# Tuning a minibinder against D-aminoacyl-tRNA deacylase

Our target was D-aminoacyl-tRNA deacylase from Ruegeria pomeroyi: MRALIQRVSHASVTVDGVVVGQTGPGLLVLVCAMAGDGEAQADQLAAKIARLRIFKDEAGKMNRSVLDIGGAALVVSQFTLAADTRSGNRPGFSSAAPPAEGERIYEYFAAQLAAQGVPVETGRFGADMKVELLNDGPVTIWMDI

And our starting point was this 89-residue minibinder: GKKTVIIDAQSEERIKTLKELEKNLSVFPKMEAKVDGKRLTIRYDDDKSPSGTLMLESFLDKLAKKGLVERSEVDKFLAGPDEVTIPLN

A model of the two together, with the target as the first chain:
């Protein structure tokens, strides 16, 4: 299960001119279920993201998690994180979970991140999403569980 | 713009493949996929369903790699006609 995590001062998702999810200080989490991923991968990813120490402490060192700062997360499905770019300039996505299973695992992951104590809002699976963010850093972390 | 992709199964044994495509394409809000007999009809606006369009491209590529769709038919689809009919072997 893959995630691209950005530390944000704010982020939002708009679908058809309407904001469907947003966050203040915290995380934008772009996430993709890979073929063969199950609840175990989602559980592990949710636990790691909730405890990822990328927020500054009082000394200016990245010793705080999103939990430590009382921050929130905006979780957005992004199956293009499965892109295989090793051959030619047209990316393949065959390693992504089938969309129906991908939606189920995405929803499960979002619920598990919320169960860790992080307030979670979501995008809309499979929609034409406009994602706006301010990456506060920048700080961008790749996870492949 | 508005697109129609028709996938015509050449045998009854391919109907399960059409139903799997229907299931997985139907999760995209702006994409309509419907199986009727040996025919899957997919209707969408590629400006309004970029993720569904990419997934349809990925499915067609996967079918071509398995020899179930001719590569020339995938290339015809990628050329962006408003309507295309693709045999599923």
């Amino acid at each position: 299960m893959r995630a691209l995590i950005q530390r944000v001062s704010h982020a939002s998702v708009t679908v058809d001119g309407v904001v469907v999810g947003q966050t203040g200080p915290g995380l934008l989490v772009l996430v993709c279920a890979m073929a063969g991923d199950g609840e175990a991968q989602a559980d592990q990813l949710a636990a790691k993201i909730a405890r990822l120490r990328i927020f500054k402490d009082e000394a200016g060192k990245m010793n705080r998690s999103v939990l430590d700062i009382g921050g929130a997360a905006l979780v957005v499905s992004q199956f293009t994180l499965a892109a295989d770019t090793r051959s030619g300039n047209r990316p393949g996505f065959s390693s992504a979970a089938p969309p129906a299973e991908g939606e189920r695992i995405y929803e499960y992951f979002a619920a598990q991140l919320a169960a860790q104590g992080v307030p979670v809002e979501t995008g809309r699976f499979g929609a034409d999403m406009k994602v706006e963010l301010l990456n506060d850093g920048p700080v961008t972390i790749w996870m492949d569980i | 713009g508005k697109k129609t992709v028709i996938i015509d199964a050449q045998s009854e044994e391919r109907i399960k493949t059409l139903k799997e495509l229907e299931k997985n394409l139907s999760v995209f809000p702006k994409m309509e996929a419907k199986v009727d007999g040996k025919r899957l009809t997919i209707r969408y606006d590629d400006d309004k369903s970029p993720s569904g369009t990419l997934m349809l491209e990925s499915f067609l590529d996967k079918l071509a790699k398995k020899g179930l769709v001719e590569r020339s038919e995938v290339d015809k689809f990628l050329a962006g006609p408003d309507e295309v009919t693709i045999p599923l072997n």

Every structure and outcome here came from computer prediction, and none was confirmed by experiment.

Let's walk across the site. Binder K23, N24 and V27, in the first helix, gathered around target P98, P99 and A100. In the following loop, binder F28 and P29 lay against target G126, while K30 formed a salt bridge with target D16. The binder's second helix covered target F79 and F93, reaching target D128 with P50 and target R90 with E57.

All mutations were in the binder, and each round started from the best design so far, the current lead.

## Round 1: N24->Q

Relative to the starting design, N24->Q gave a poorer predicted binder. The asparagine had rested against target P98 and P99 and hydrogen-bonded to the backbone of A100. Glutamine carries the same amide one carbon farther out, which may have suited that spacing less well, but the variant could not be placed reliably.

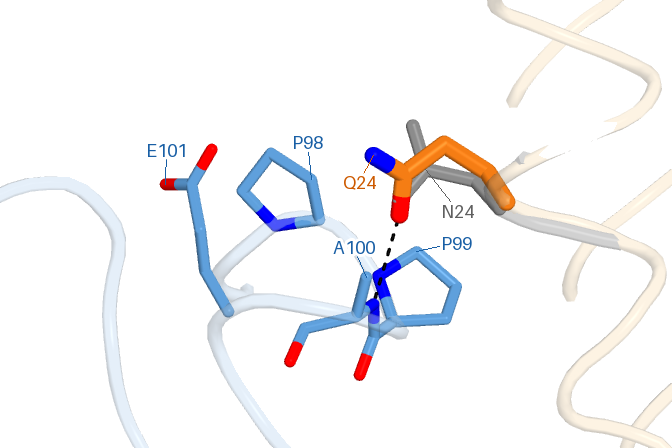
N24->Q beside target P98, P99, A100 and E101, with the old side chain gray, the new one orange and target residues blue. Throughout, dashed lines are the polar contacts of just the one model drawn; some don't hold up in repeat predictions, and the text doesn't count them.

## Round 2: Q10->K, N24->Q, P50->S

Together, Q10->K, N24->Q and P50->S reduced predicted affinity. Here Q24 kept the hydrogen bond to target A100 but lost P98. S50 hydrogen-bonded to target D128, and position 10 stayed out of steady contact. Binder K23, P29 and F59 each lost some packing, which perhaps outweighed the new bond. The starting design remained the lead.

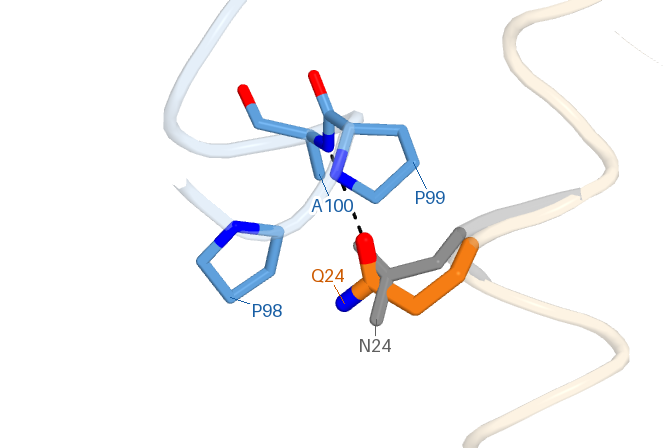
N24->Q with target P98, P99 and A100.

## Round 3: E12->P, P29->Q, P50->E

The variant with E12->P, P29->Q and P50->E was predicted to bind better, and it became the current lead. Notice what replacing a proline offers: a backbone NH that can donate a hydrogen bond. Q29 bonded backbone to backbone with target G126 and added packing on R124. The backbone of E50 bonded to target D128, as did both the backbone and side chain of binder S51.

Those bonds plausibly outweighed the cost of putting a glutamate near an aspartate. Position 12 had no lasting contact before or after, though we cannot divide the credit among the mutations.

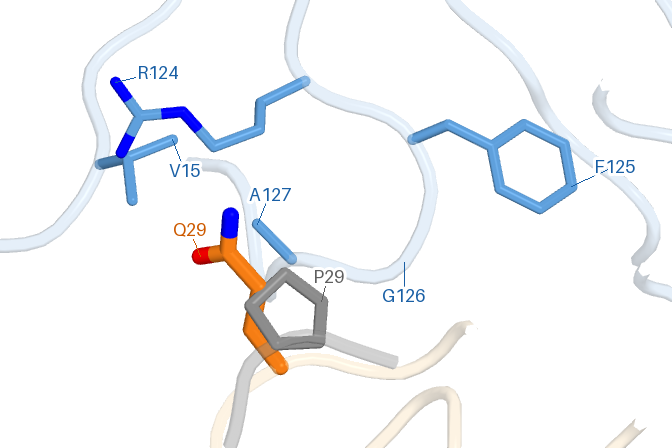
P29->Q with target V15, R124, F125, G126 and A127.

## Round 4: F28->Y, Q29->K, E50->P

Next came F28->Y, Q29->K and E50->P, and the computed verdict was strongly destabilizing for binding. No dependable complex emerged. In the lead, F28 touched target F79, P99 and G126, and Q29 and E50 made their backbone bonds. Proline cannot donate that bond to target D128, and lysine near target R124 might have been repelled.

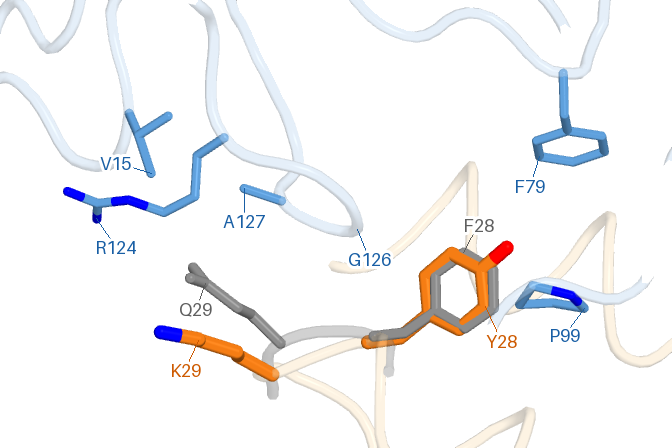
F28->Y and Q29->K with target V15, F79, P99, R124, G126 and A127.

## Round 5: K23->W, V27->Y, Q29->L

Relative to the current lead, K23->W, V27->Y and Q29->L made a far poorer predicted binder, whose position on the target was uncertain. K23 had leaned on target A100, V27 on P99, A100 and F125, and Q29 on the loop around G126. Large rings may have overcrowded that surface.

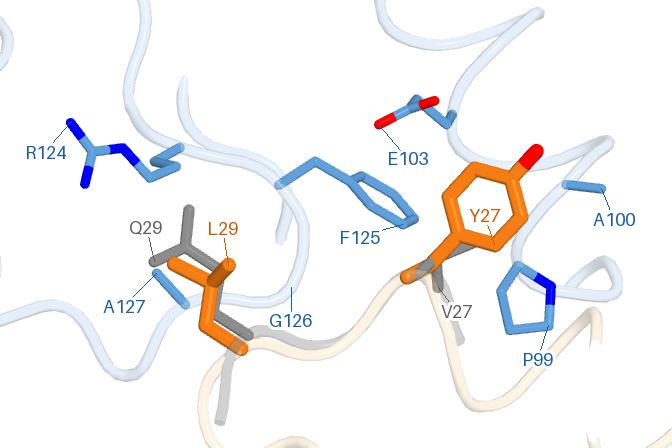
V27->Y and Q29->L with target P99, A100, E103, R124, F125, G126 and A127.

## Round 6: N24->M, K48->R, E50->T

The mutations N24->M, K48->R and E50->T sharply reduced predicted affinity and left no trustworthy arrangement to inspect. K48 had only grazed target D128, and E50 had bonded to it through backbone that threonine shares. One suspect was therefore methionine, which lacks the amide that N24 offered to target A100.

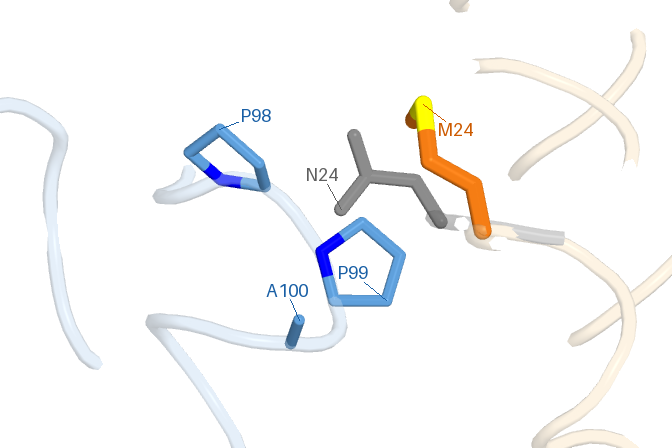
N24->M with target P98, P99 and A100.

## Round 7: N24->L

The N24->L variant was predicted to bind far worse, and it had no convincing placement. This time a single mutation was responsible. Leucine is close to asparagine in size, but its side chain cannot hydrogen-bond, suggesting that the polar link to the target's A100 backbone mattered.

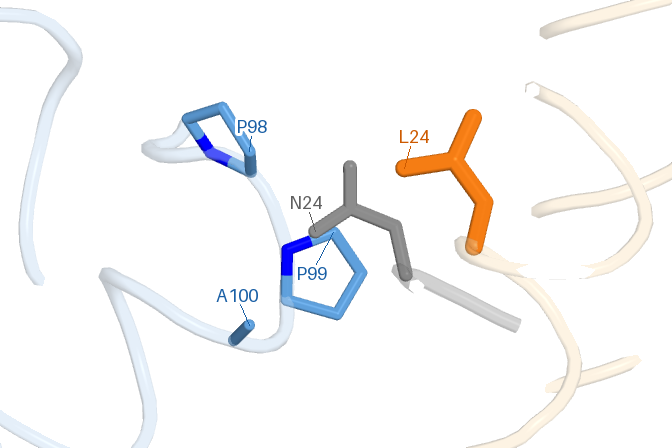
N24->L with target P98, P99 and A100.

## Round 8: S51->I, K76->A, P87->S

For S51->I, K76->A and P87->S, the modelled effect on binding was destabilizing. Isoleucine packed against target F79 and kept the backbone bond to D128, but gave up serine's side-chain bond. Binder Q29 also lost its bond to target G126, and N24 and F28 lost some packing. Positions 76 and 87 made no regular contact, so the trouble plausibly spread from 51.

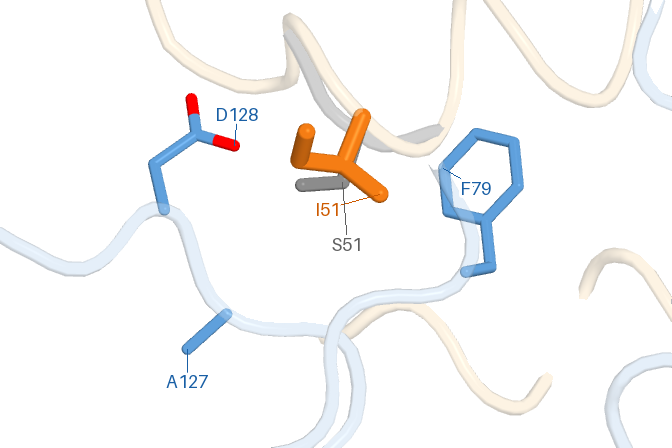
S51->I with target F79, A127 and D128.

## Round 9: F28->N, Q29->H, L78->Q

Compared with the current lead, F28->N, Q29->H and L78->Q yielded a much poorer predicted binder, with no reliable docking. L78 had only brushed target R90, while Q29 had lain along R124, G126 and A127. Removing the binder's F28 ring from target F79 and P99 was a plausible cause, although it was not isolated.

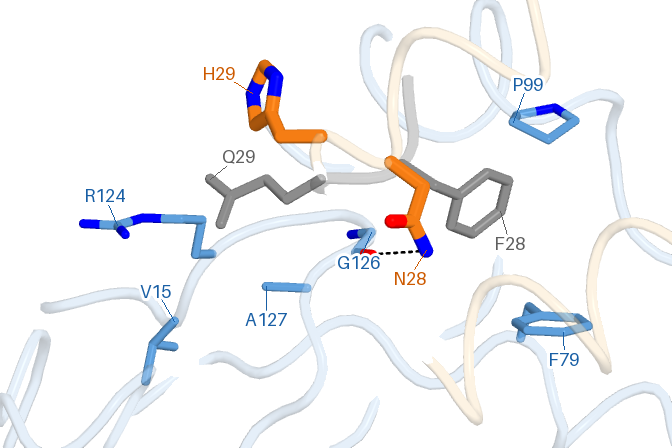
F28->N and Q29->H with target V15, F79, P99, R124, G126 and A127.

## Round 10: K62->D

The K62->D mutation enhanced predicted affinity and was carried forward. Lysine had made no consistent contact, and aspartate only skimmed target S94. But look one helical turn back: binder S58 gained a hydrogen bond to the backbone of target F93. The charge reversal may have helped this helix settle against the target, though the contacts did not show how.

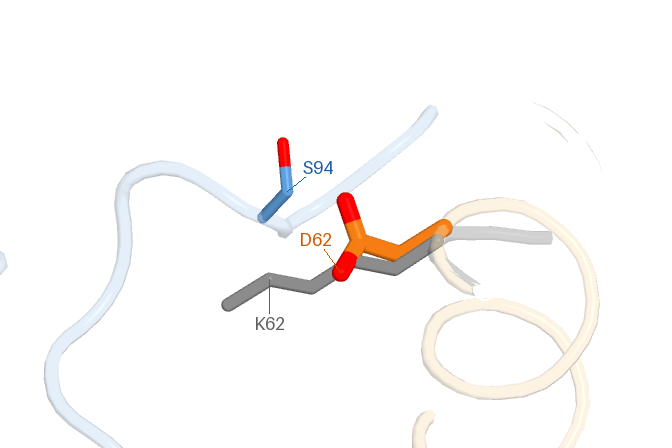
K62->D with target S94.

## Round 11: N24->Q, E50->S, L54->F

With N24->Q, E50->S and L54->F, the design was expected to bind far worse, and its pose was unresolved. Serine removed a negative charge near target D128, but glutamine had already fared poorly at 24. Phenylalanine may also have been too bulky where L54 met target F79 and F93.

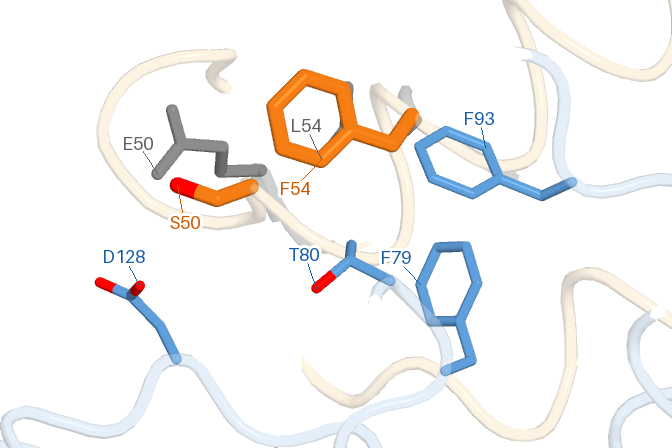
L54->F and E50->S with target F79, T80, F93 and D128.

## Round 12: K30->G, S58->D, F59->M

Then came K30->G, S58->D and F59->M, with a computed verdict of roughly neutral, so the lead stood. D58 preserved serine's packing and hydrogen bond with target F93, and M59 took over the contact with target P99. Glycine gave up the salt bridge to target D16, but binder Q29 picked up a hydrogen bond there, possibly compensating.

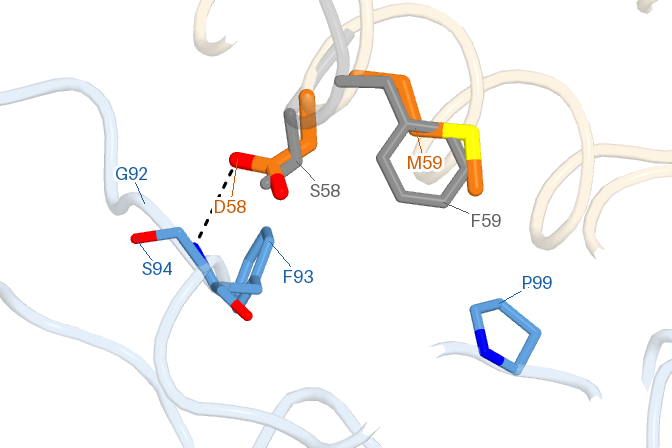
S58->D and F59->M with target G92, F93, S94 and P99.

## Round 13: F28->Y

Relative to the current lead, F28->Y alone made a poorer predicted binder. Tyrosine still touched target P99 and G126 but lost F79. Binder Q29 also lost target A127, and S58 its bond to target F93. Accommodating one extra hydroxyl in this largely nonpolar spot apparently disturbed the wider fit.

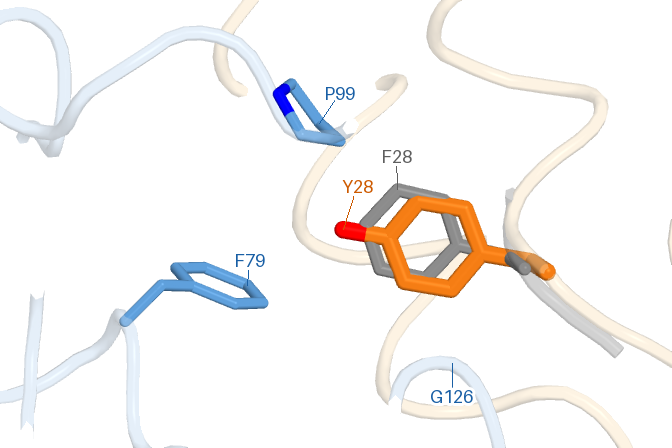
F28->Y with target F79, P99 and G126.

## Round 14: Q29->W, E50->H, S51->F

The combination of Q29->W, E50->H and S51->F was about neutral for predicted affinity and was not kept. All three positions retained their backbone hydrogen bonds. W29 reached target V15, and F51 lay against target F79 and T80. That packing may have offset the losses: serine's side-chain bond to target D128, binder F28's contact with F79, and binder S58's hold on F93.

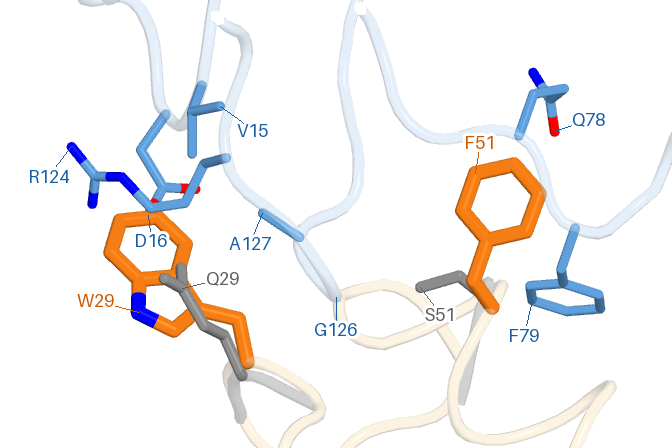
Q29->W and S51->F with target V15, D16, Q78, F79, R124, G126 and A127.

## Round 15: K30->G, Y44->F, L54->M

The variant carrying K30->G, Y44->F and L54->M was predicted to bind slightly better, and it became the current lead. As in round 12, a hydrogen bond from Q29 replaced the salt bridge to target D16. M54 touched target F79 and F93 as leucine had, and position 44 made no stable contact. Flexible methionine may have fitted those rings more comfortably, but the contacts did not clearly explain this small gain.

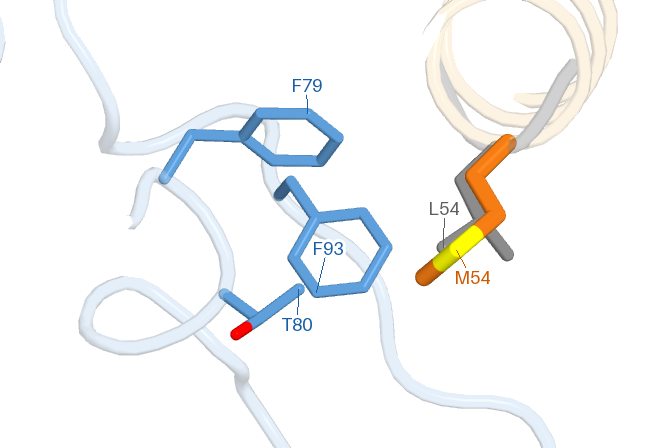
L54->M with target F79, T80 and F93.

## Round 16: F28->Y, S51->L, M54->V

For F28->Y, S51->L and M54->V, the predicted verdict was destabilizing. Y28 and V54 kept their predecessors' partners, while L51 traded a side-chain bond to target D128 for packing on F79. Binder V27 lost target F125, and S58 lost its bond to target F93, as it had with tyrosine alone. So Y28 may have contributed again.

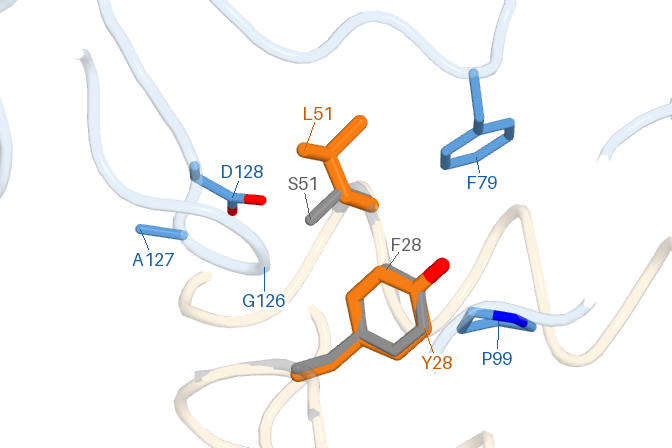
F28->Y and S51->L with target F79, P99, G126, A127 and D128.

## Round 17: S49->T

Relative to the current lead, S49->T gave an essentially equivalent predicted binder and was not adopted. Both side chains made only glancing contact with target D128, so the added methyl apparently had little to offer. Binder M54 lost contact with target F93 without evident cost.

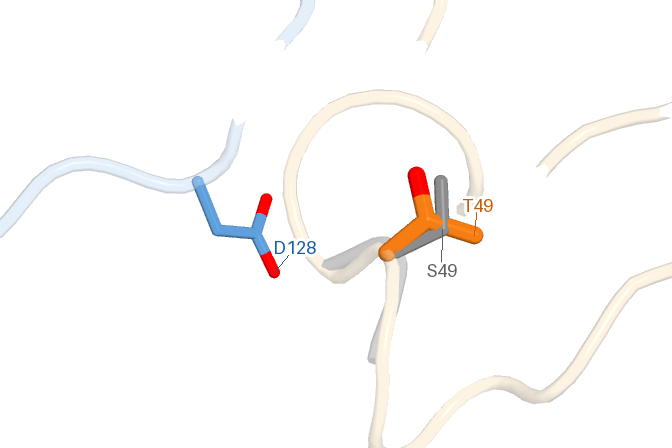
S49->T with target D128.

## The resulting design

The best design overall came from round 15 and carried E12->P, P29->Q, K30->G, Y44->F, P50->E, L54->M and K62->D. It was predicted to bind far better than the start, with moderate confidence in the modelled interface.

Here is its sequence: GKKTVIIDAQSPERIKTLKELEKNLSVFQGMEAKVDGKRLTIRFDDDKSESGTMMLESFLDDLAKKGLVERSEVDKFLAGPDEVTIPLN

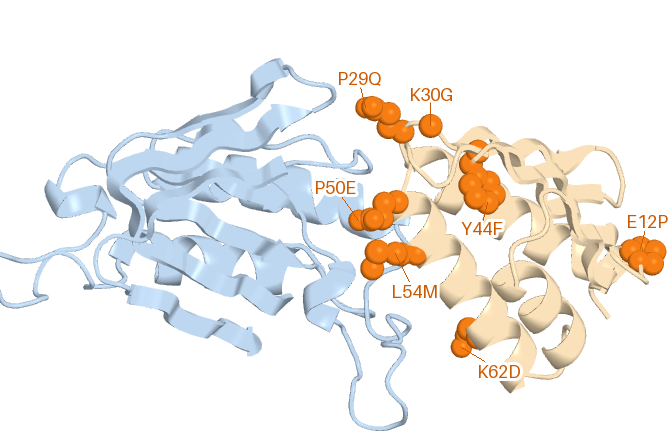
The whole final complex, with the target pale blue, the binder pale orange and side chains that differ from the start as orange spheres.

## What this target wants from a binder

So what should you take away? The predictions favored asparagine at binder position 24, bonded to the target's A100 backbone, and phenylalanine at 28, against target F79, P99 and G126. Around them, nonpolar binder V27, M54, M55 and F59 covered the target's P99 and nearby aromatic rings.

They also favored a free backbone NH at binder positions 29 and 50, facing target G126 and D128, with some latitude in the side chains. Serine at 51 added a bond to target D128. Phenylalanine there was tolerated in one combination, whereas isoleucine and leucine appeared only in poorer variants. Farther along that helix, E57 paired with target R90, and aspartate was preferred to lysine at 62, accompanied by S58's bond to target F93. The salt bridge from position 30 appeared dispensable.

Finally, the predictions argued most directly against glutamine or leucine at 24 and tyrosine at 28. On the weaker evidence of combined mutations, they also discouraged proline at 29 or 50 and large rings at 23, 27 or 54.